# Substitutions in a nanobody against a bacterial aldolase

The target, 2-dehydro-3-deoxy-6-phosphogalactonate aldolase from Pseudomonadota: MPLVAILRGVGPDEAVEIARRLVDEGITIVEVPLNSPAPFKSIKDIAEAVGDRALVGAGTVLTPEDVSRVMNAGGRLIVMPHSDPAVIRAAVQKGLPVVPGVMTPTEAFAALANGASALKLFPGELIGPKIIRALMAVLPEGTKVIPTGGVDADNLADYWEVGVSGVGVGGALYKPGKSPEQIQADARALVSAIRKVLKRAS

The starting nanobody: DVQLQASGGGSVQAGGSLRLSCVASQNIPWFFSLGWYRQVPGSQRERVALIVGEETFYAGSVEGRFTISRDNAKNSIYLQMNNLKPEDSAVYYCRADGFIDYWGQGTQVTVSS

Predicted structure:
């Protein structure tokens, strides 16, 4: 499923329940931002609970040391808001997929040269499909781009028209205090919208 | 580093069946999308079938005739092709698409009328 579920602010008390509900709806990639409560415990518990059905990792990974801590907790995906070469290379050296945040061609080419697996286009609500199309025209063929920020079930089709590889979804899916039932319903709506764009691309 | 080996192509008369196989050199993580593509010389590759998670998607021209499947124990992807037509003649490529793309070398399918 070409959707990264972003669980910013999830605590260990609810982490496994939320992750199970997301994976039951067909979500296969989950990240816990490291600015969340006790993030390494949440990553460990989620990886143990659903790691056979989902790729589990971390967002807001700001240092090479945190790459190691994520891996040791059982995380296998590194996401960051910026394109710090030291963090990118640390993830690459450990054989982990890494998705650094970029906004400009200079950042995008530098991230790729450092071994980025895909590019997080962040903040996505400011970049939009027009800028993505222009950026894709100059990036190497086959470059994977994942707009993140402001993506929801109503607008994700516009991103697919310009050739994105997936989407990152945070607040439209998860916020602290949102009920598990509502999170599951929103996941279902997002997965349904992605199914439509995948079928239409045939 | 994953390598994909495609096989099972050949010549068959219209209405016949073939089963394509694609063996990976190591486990394919299940969060990857797995697919079969085909190409006629002078054309772009087209998606024929796709697995995303537990769901399958098919090109309209093959829906109801082709079935994609996977066997994780054998690191393998299959394409069962039934009721073959001359327009199905192409080189068929398997793909494992995640953060890094892996392509098989292709296998030729030729359907005679």
């Amino acid at each position: 499923m070409p959707l990264v579920a972003i669980l910013r602010g999830v605590g260990p008390d609810e982490a496994v329940e939320i992750a199970r509900r997301l994976v039951d709806e067909g979500i296969t990639i989950v990240e816990v931002p490291l600015n969340s409560p006790a993030p390494f415990k949440s990553i460990k518990d989620i990886a143990e609970a659903v790691g056979d059905r989902a790729l589990v990792g971390a967002g807001t990974v700001l240092t090479p040391e945190d790459v190691s801590r994520v891996m040791n907790a059982g995380g296998r995906l590194i996401v960051m808001p910026h394109s710090d070469p030291a963090v990118i290379r640390a993830a690459v050296q450990k054989g982990l997929p890494v998705v650094p945040g970029v906004m400009t061609p200079t950042e995008a080419f530098a991230a790729l040269a450092n071994g980025a697996s895909a590019l997080k286009l962040f903040p996505g609500e400011l970049i939009g499909p027009k800028i993505i199309r222009a950026l894709m025209a100059v990036l190497p063929e086959g470059t994977k781009v994942i707009p993140t920020g402001g993506v929801d079930a109503d607008n994700l089709a516009d991103y697919w028209e310009v050739g994105v590889s997936g989407v990152g979804v945070g607040g439209a899916l998860y916020k602290p205090g949102k009920s598990p039932e509502q999170i599951q319903a929103d996941a279902r709506a997002l997965v349904s919208a992605i199914r439509k764009v995948l079928k239409r691309a045939s | 580093d994953v390598q994909l080996q495609a096989s099972g192509g050949g010549s068959v008369q219209a209405g016949g069946s073939l089963r394509l196989s694609c063996v990976a050199s190591q486990n394919i993580p299940w969060f990857f999308s797995l697919g079969w593509y085909r190409q006629v010389p002078g054309s772009q590759r087209e998606r024929v079938a796709l697995i995303v998670g537990e769901e399958t998607f098919y090109a309209g021209s093959v829906e109801g005739r082709f079935t994609i499947s996977r066997d994780n124990a054998k690191n393998s992807i299959y394409l069962q092709m039934n009721n073959l037509k001359p327009e199905d003649s192409a080189v068929y490529y398997c793909r494992a698409d995640g953060f890094i793309d892996y392509w098989g070398q292709g296998t030729q399918v030729t359907v005679s009328s």

The target site includes hydrophobic strand residues such as Ile29, Leu55 and Leu77, the nearby Lys144, a loop around Asp52, and a C-terminal helix bearing Arg195, Leu198 and Lys199. Numbering runs sequentially along each chain rather than following an antibody scheme.

Every structure and binding effect described here is computed, not measured. Substitutions are always in the nanobody, and each variant is made from, and compared with, the best design so far.

## Phe57Trp

In CDR2, Phe57 rests against the target's Arg195, Leu198 and Lys199. Suppose someone swapped in tryptophan. Would that be an upgrade for binding?

Result: No, a large predicted downgrade. The variant has no reliable docked position. The larger double ring may not fit against this stretch of helix.

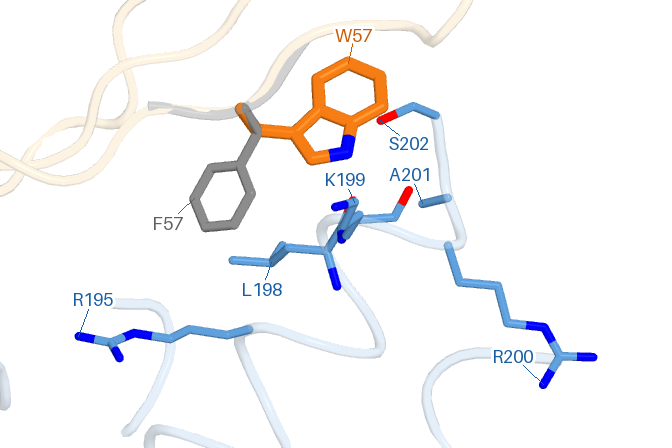
Phe57Trp laid onto the earlier pose near target Arg195, Leu198 and Lys199, with the old side chain gray, the new one orange and target residues blue. Throughout, dashed lines are the polar contacts of just the one model drawn; only those that persist from model to model count as bonds in the text.

## Val52Ile

Val52, also in CDR2, contacts the target's Met1 and Leu198. What is the effect of Val52Ile on binding?

Result: Neutral, as predicted, so valine stays. Isoleucine reaches the same partners, suggesting that its extra carbon adds little. The nanobody's framework Arg47 loses a hydrogen bond to target Ser202 without evident cost.

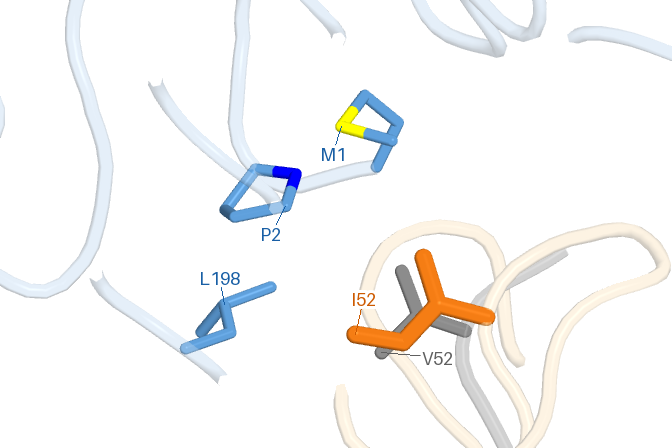
Val52Ile beside target Met1, Pro2 and Leu198.

## Phe57Ser

Phe57 lies along target Arg195, Leu198 and Lys199. What happens to binding in the Phe57Ser variant?

Result: It is predicted to fall sharply, and no convincing complex emerges. Small, polar serine probably cannot cover the leucine and the carbon chains of the two basic residues. With tryptophan also disfavored, the position seems selective for size and shape.

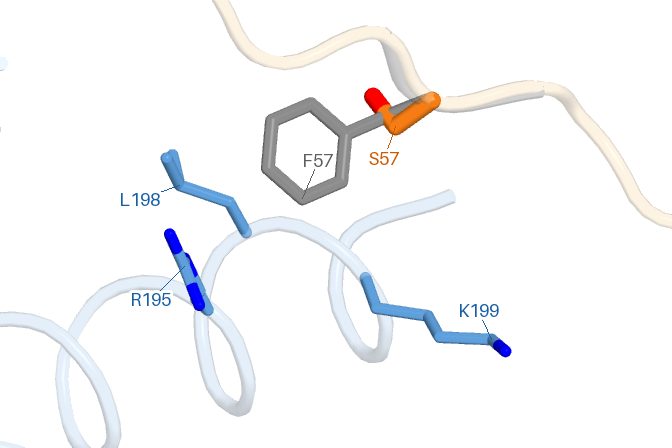
Phe57Ser laid onto the earlier pose near target Arg195, Leu198 and Lys199.

## Val52Leu and Asp101Phe

Val52 touches target Met1 and Leu198, while Asp101 in CDR3 forms a salt bridge with target Lys144. Would swapping in leucine and phenylalanine, respectively, be an upgrade?

Result: No, a large predicted downgrade, with no dependable binding arrangement. Phenylalanine cannot supply the negative charge, and leucine branches differently from valine. Either change could contribute.

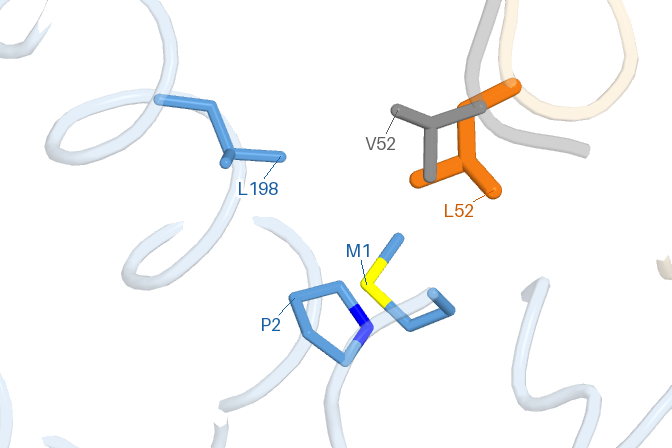
Val52Leu beside target Met1, Pro2 and Leu198.

## Trp30Thr

In CDR1, Trp30 leans on the target's Thr28 and Arg53 and hydrogen-bonds to the Arg53 backbone. What is the effect of Trp30Thr on binding?

Result: Positive, by prediction, and Trp30Thr is carried forward. Threonine hydrogen-bonds to the backbone of target Asp52, while the nanobody's Phe31 gains contact with target Ala54. A small hydroxyl side chain may let CDR1 settle more closely against this loop.

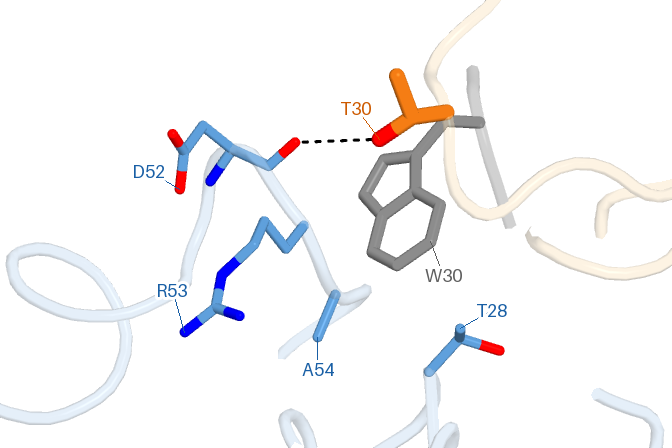
Trp30Thr among target Thr28, Asp52, Arg53 and Ala54.

## Ala59Ser and Asp101Trp

Ala59 in CDR2 only grazes target Ser202, and Asp101 pairs with target Lys144. What happens to binding with serine at 59 and tryptophan at 101?

Result: It is predicted to drop steeply. Ser59 packs against target Ser202, Trp101 against target Gly142 and Lys144, and the nanobody's Phe99 reaches target Val4. The lost salt bridge may outweigh all this added packing, though this variant cannot separate the two substitutions.

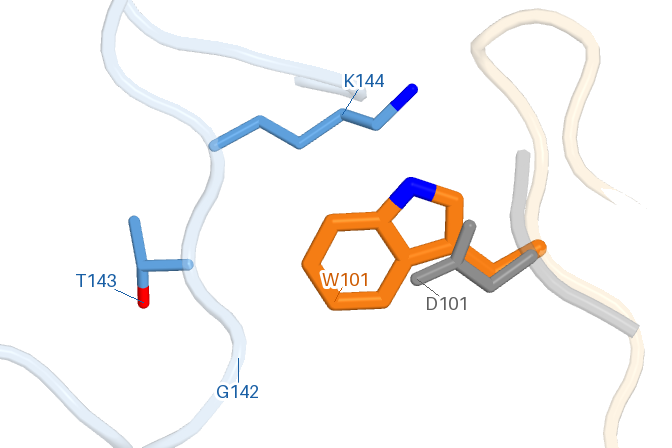
Asp101Trp beside target Gly142, Thr143 and Lys144.

## Glu55Pro and Ala59Gly

Glu55 in CDR2 lies against target Arg195 and forms a salt bridge with it, while Ala59 brushes target Ser202. Suppose they became proline and glycine. Would that be an upgrade?

Result: No, a large predicted downgrade. Pro55 still touches the arginine but offers no charge, and Gly59 remains marginal. The missing salt bridge is a plausible cause, although both substitutions could also alter the backbone's shape.

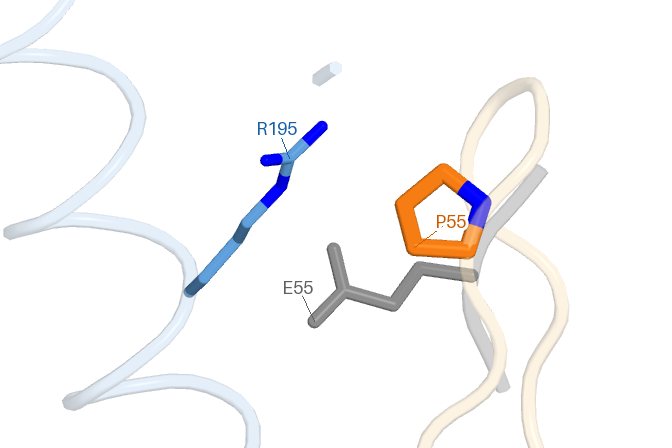
Glu55Pro beside target Arg195.

## Phe57Leu and Tyr58Asn

Phe57 covers target Arg195, Leu198 and Lys199, and its neighbor Tyr58 skims target Ser202. What is the effect of Phe57Leu with Tyr58Asn?

Result: Negative, according to the prediction. Leu57 retains Leu198 and Lys199 but misses Arg195, Asn58 makes no lasting contact, and the nanobody's Arg47 loses its hydrogen bond to Ser202. Reduced coverage of the helix may matter, but neither substitution is isolated.

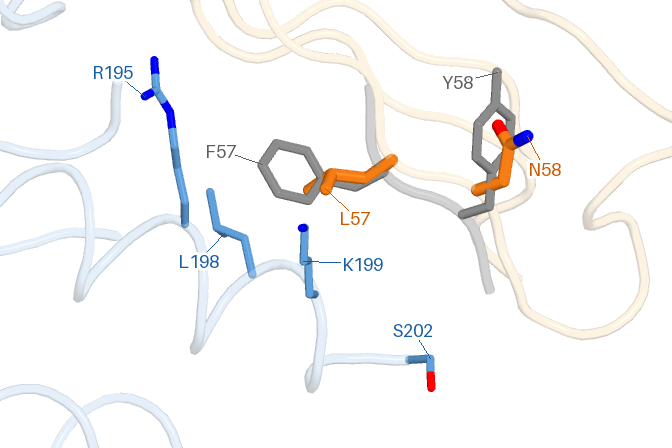
Phe57Leu and Tyr58Asn near target Arg195, Leu198, Lys199 and Ser202.

## Asp97Tyr and Phe99Lys

In CDR3, Asp97 makes a salt bridge with target Lys144. Phe99 nestles among the target's Ile29, Leu55, Leu77, Pro97, Val99, Ala118 and Ile146, and its backbone hydrogen-bonds to Lys144. What happens to binding with tyrosine at 97 and lysine at 99?

Result: It is expected to fall sharply, and the nanobody finds no trustworthy placement. One substitution removes a charge partner, and the other puts a charge where a hydrophobic pocket would have to hold it. Either could be costly.

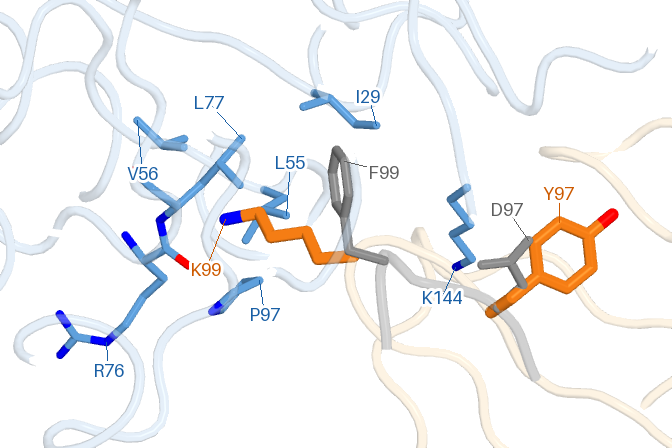
Asp97Tyr and Phe99Lys laid onto the earlier pose near target Ile29, Leu55, Leu77, Pro97 and Lys144.

## Phe99Gly

The ring of Phe99 occupies that hydrophobic pocket. Suppose someone swapped in glycine. Would that be an upgrade for binding?

Result: No, a large predicted downgrade. Glycine makes only glancing contact with target Leu55, Pro97, Ser117 and Lys144, and the nanobody's Thr30 loses its hydrogen bond to target Asp52. Emptying the pocket appears to remove an anchor for the wider interface.

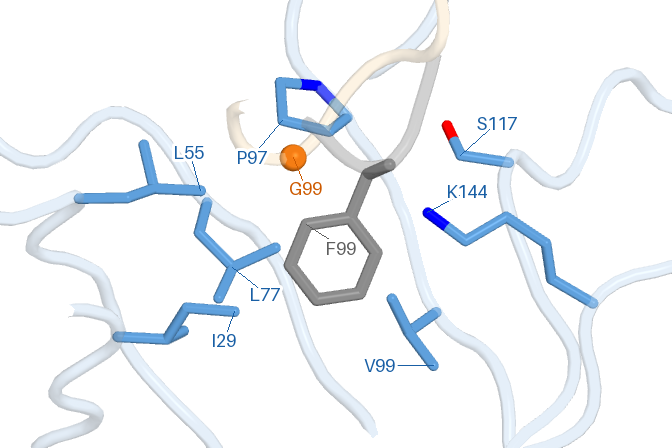
Phe99Gly among target Ile29, Leu55, Leu77, Pro97, Ser117 and Lys144.

## Phe99Trp

Phe99 combines pocket packing with a backbone hydrogen bond to target Lys144. What does Phe99Trp do to binding?

Result: Negative, as modelled. Tryptophan reaches target Val4 and keeps Ile29, Val99, Ala118 and Ile146, but loses Leu55, Leu77, Pro97 and the hydrogen bond. The larger ring probably has to sit differently to fit.

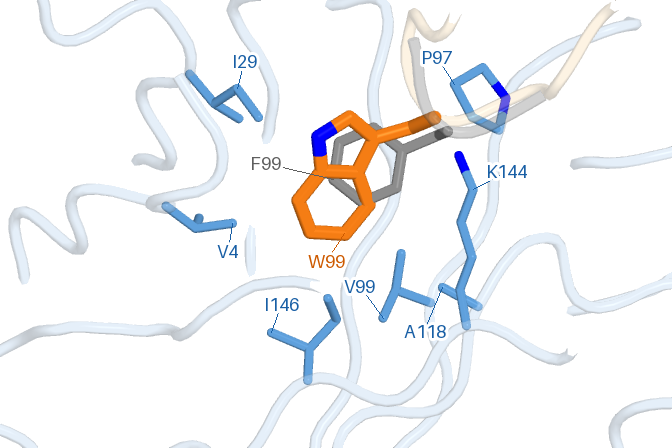
Phe99Trp among target Val4, Ile29, Val99, Ala118 and Ile146.

## Tyr58Leu

Tyr58 has only a fleeting contact with target Ser202. What happens to binding in the Tyr58Leu variant?

Result: It is predicted to stay put, and tyrosine is retained. Leucine has no consistent target partner, so the tyrosine's contact probably contributes little. This hints that position 57 mattered more in the Phe57Leu and Tyr58Asn pair, though asparagine could behave differently from leucine.

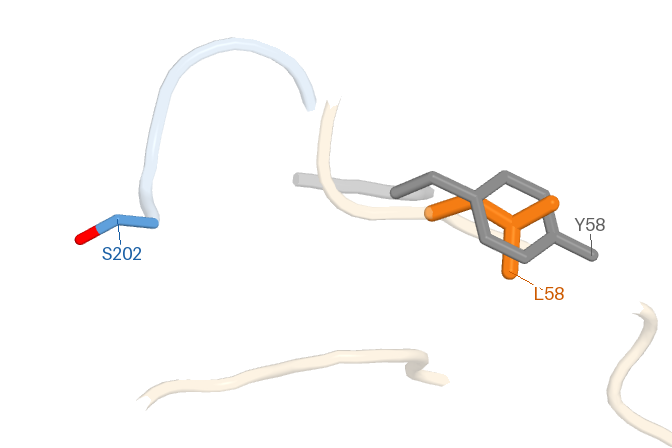
Tyr58Leu near target Ser202.

## Phe31Trp and Glu55Asp

Phe31 in CDR1 now contacts the target's Thr28, Arg53, Ala54 and Leu55, while the nanobody's Glu55 pairs with target Arg195. Would tryptophan at 31 and aspartate at 55 be an upgrade?

Result: Yes, a predicted upgrade, and both substitutions are carried forward. Trp31 keeps Thr28, Ala54 and Leu55 but leaves Arg53. Asp55 preserves both packing and the salt bridge. A broader ring or a shorter acid may fit better, but the contacts do not explain the gain, and neither can be credited alone.

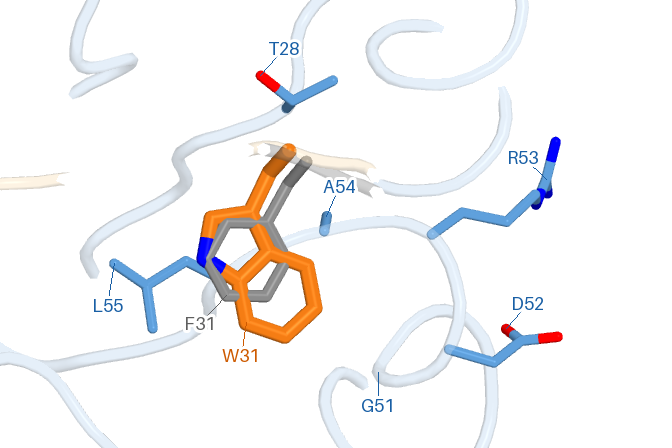
Phe31Trp near target Thr28, Arg53, Ala54 and Leu55.

## Ala59Lys and Ile100Leu

Ala59 lightly touches target Ser202, and Ile100 in CDR3 lightly touches target Lys144. What is the effect of Ala59Lys with Ile100Leu?

Result: Neutral in the prediction, so neither is kept. Lys59 still only brushes the serine, and Leu100 makes no stable contact. Both side chains seem peripheral to the interface.

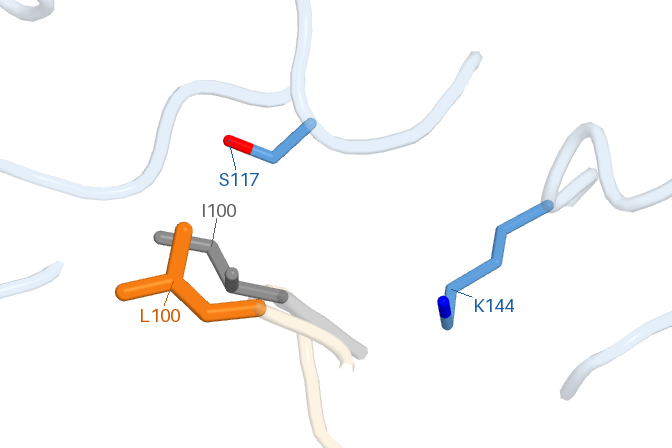
Ile100Leu near target Ser117 and Lys144.

## Phe99Tyr

Phe99 sits in the target's hydrophobic pocket, with Leu55, Leu77 and Pro97 among its neighbors. What happens to binding when Phe99Tyr adds a hydroxyl to the ring?

Result: It is predicted to go down. Tyrosine loses target Pro97 but keeps the other pocket contacts and the backbone hydrogen bond to Lys144. Burying a hydroxyl among nonpolar side chains probably costs the water it must shed, and may nudge the ring aside.

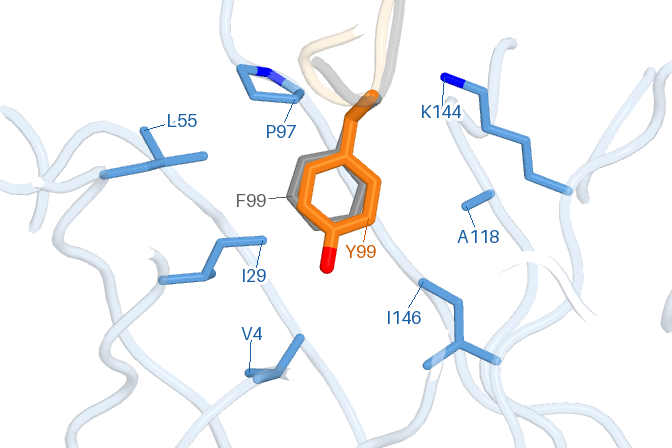
Phe99Tyr among target Val4, Ile29, Leu55, Pro97, Ala118 and Ile146.

## Asp101Trp

Asp101 offers its negative charge to target Lys144. Suppose someone swapped in tryptophan with no other change. Would that be an upgrade?

Result: No, a large predicted downgrade. Tryptophan rests on the lysine but cannot form the salt bridge. Packing seems a poor replacement for charge pairing here, which also fits both earlier variants that put an aromatic ring at 101.

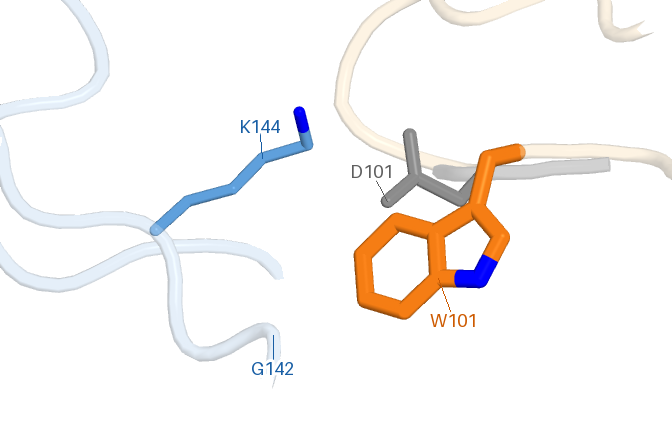
Asp101Trp beside target Gly142 and Lys144.

## Thr30Ser

Thr30 hydrogen-bonds to the backbone of target Asp52. What is the effect of Thr30Ser on binding?

Result: Neutral, as computed, and threonine stays. Serine makes the same hydrogen bond, suggesting that small size and a hydroxyl matter more than threonine's methyl group.

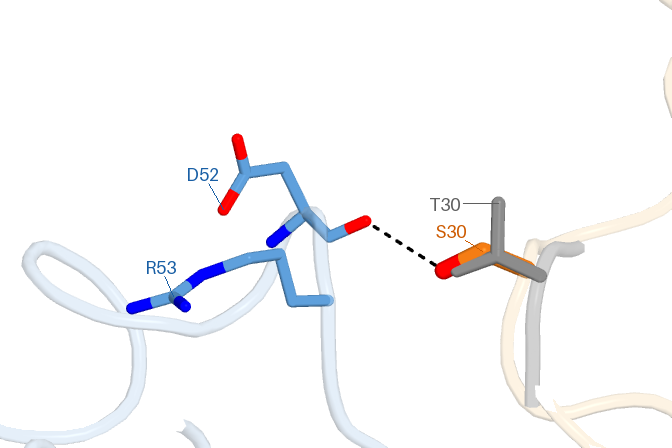
Thr30Ser beside target Asp52 and Arg53.

## Leu50Asn

Leu50 in CDR2 makes only slight contact with target Leu198. What happens to binding in the Leu50Asn variant?

Result: It is predicted to go down. Asparagine has no steady target partner. The nanobody's Gly98 gains a backbone hydrogen bond to target Lys144, but its Arg47 loses one to the target Leu198 backbone, and Phe57 loses contact with target Arg195. Leucine may support the surrounding side chains that hold the helix.

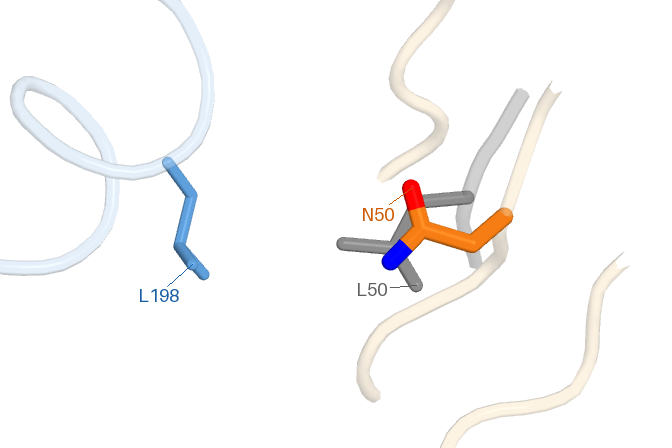
Leu50Asn near target Leu198.

## The best design overall

The best design carries Trp30Thr, Phe31Trp and Glu55Asp. It is predicted to bind far better than the starting nanobody, with a confidently modelled interface.

Its sequence: DVQLQASGGGSVQAGGSLRLSCVASQNIPTWFSLGWYRQVPGSQRERVALIVGEDTFYAGSVEGRFTISRDNAKNSIYLQMNNLKPEDSAVYYCRADGFIDYWGQGTQVTVSS

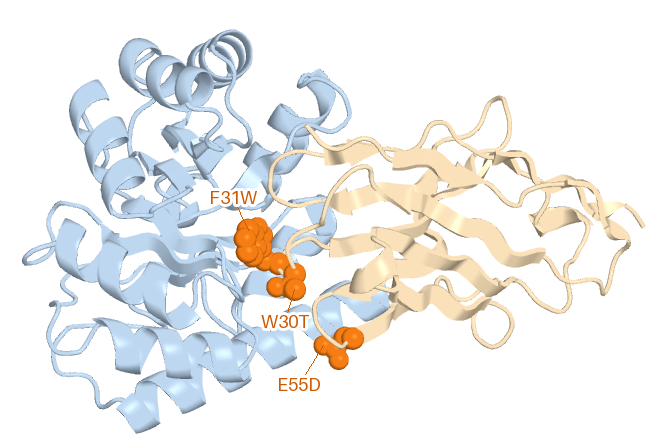
The whole final complex, with the target pale blue, the nanobody pale orange and the side chains that differ from the start as orange spheres.

## What this target wants from a binder

The predictions favor phenylalanine at nanobody position 99, filling the hydrophobic pocket on the target's strands. Removing the ring is very costly, and even tyrosine or tryptophan fares worse. Beside the pocket, target Lys144 pairs with the nanobody's Asp97 and Asp101. The evidence for an acid is clearest at 101, since 97 changes only alongside another substitution.

Against the target's helix, the predictions favor phenylalanine at 57, valine or isoleucine at 52, a supporting leucine at 50, and an acid at 55 facing target Arg195. Framework Arg47 adds hydrogen bonds at the helix end. In CDR1, they favor threonine or serine at 30 for the target's Asp52 backbone, and tryptophan at 31, whose benefit is seen only together with Asp55.

Nanobody positions 58, 59 and 100 tolerate some changes but yield no gain. The predictions argue against resizing either anchoring phenylalanine, putting polar groups in the pocket or at 50, and trading a salt bridge for extra packing.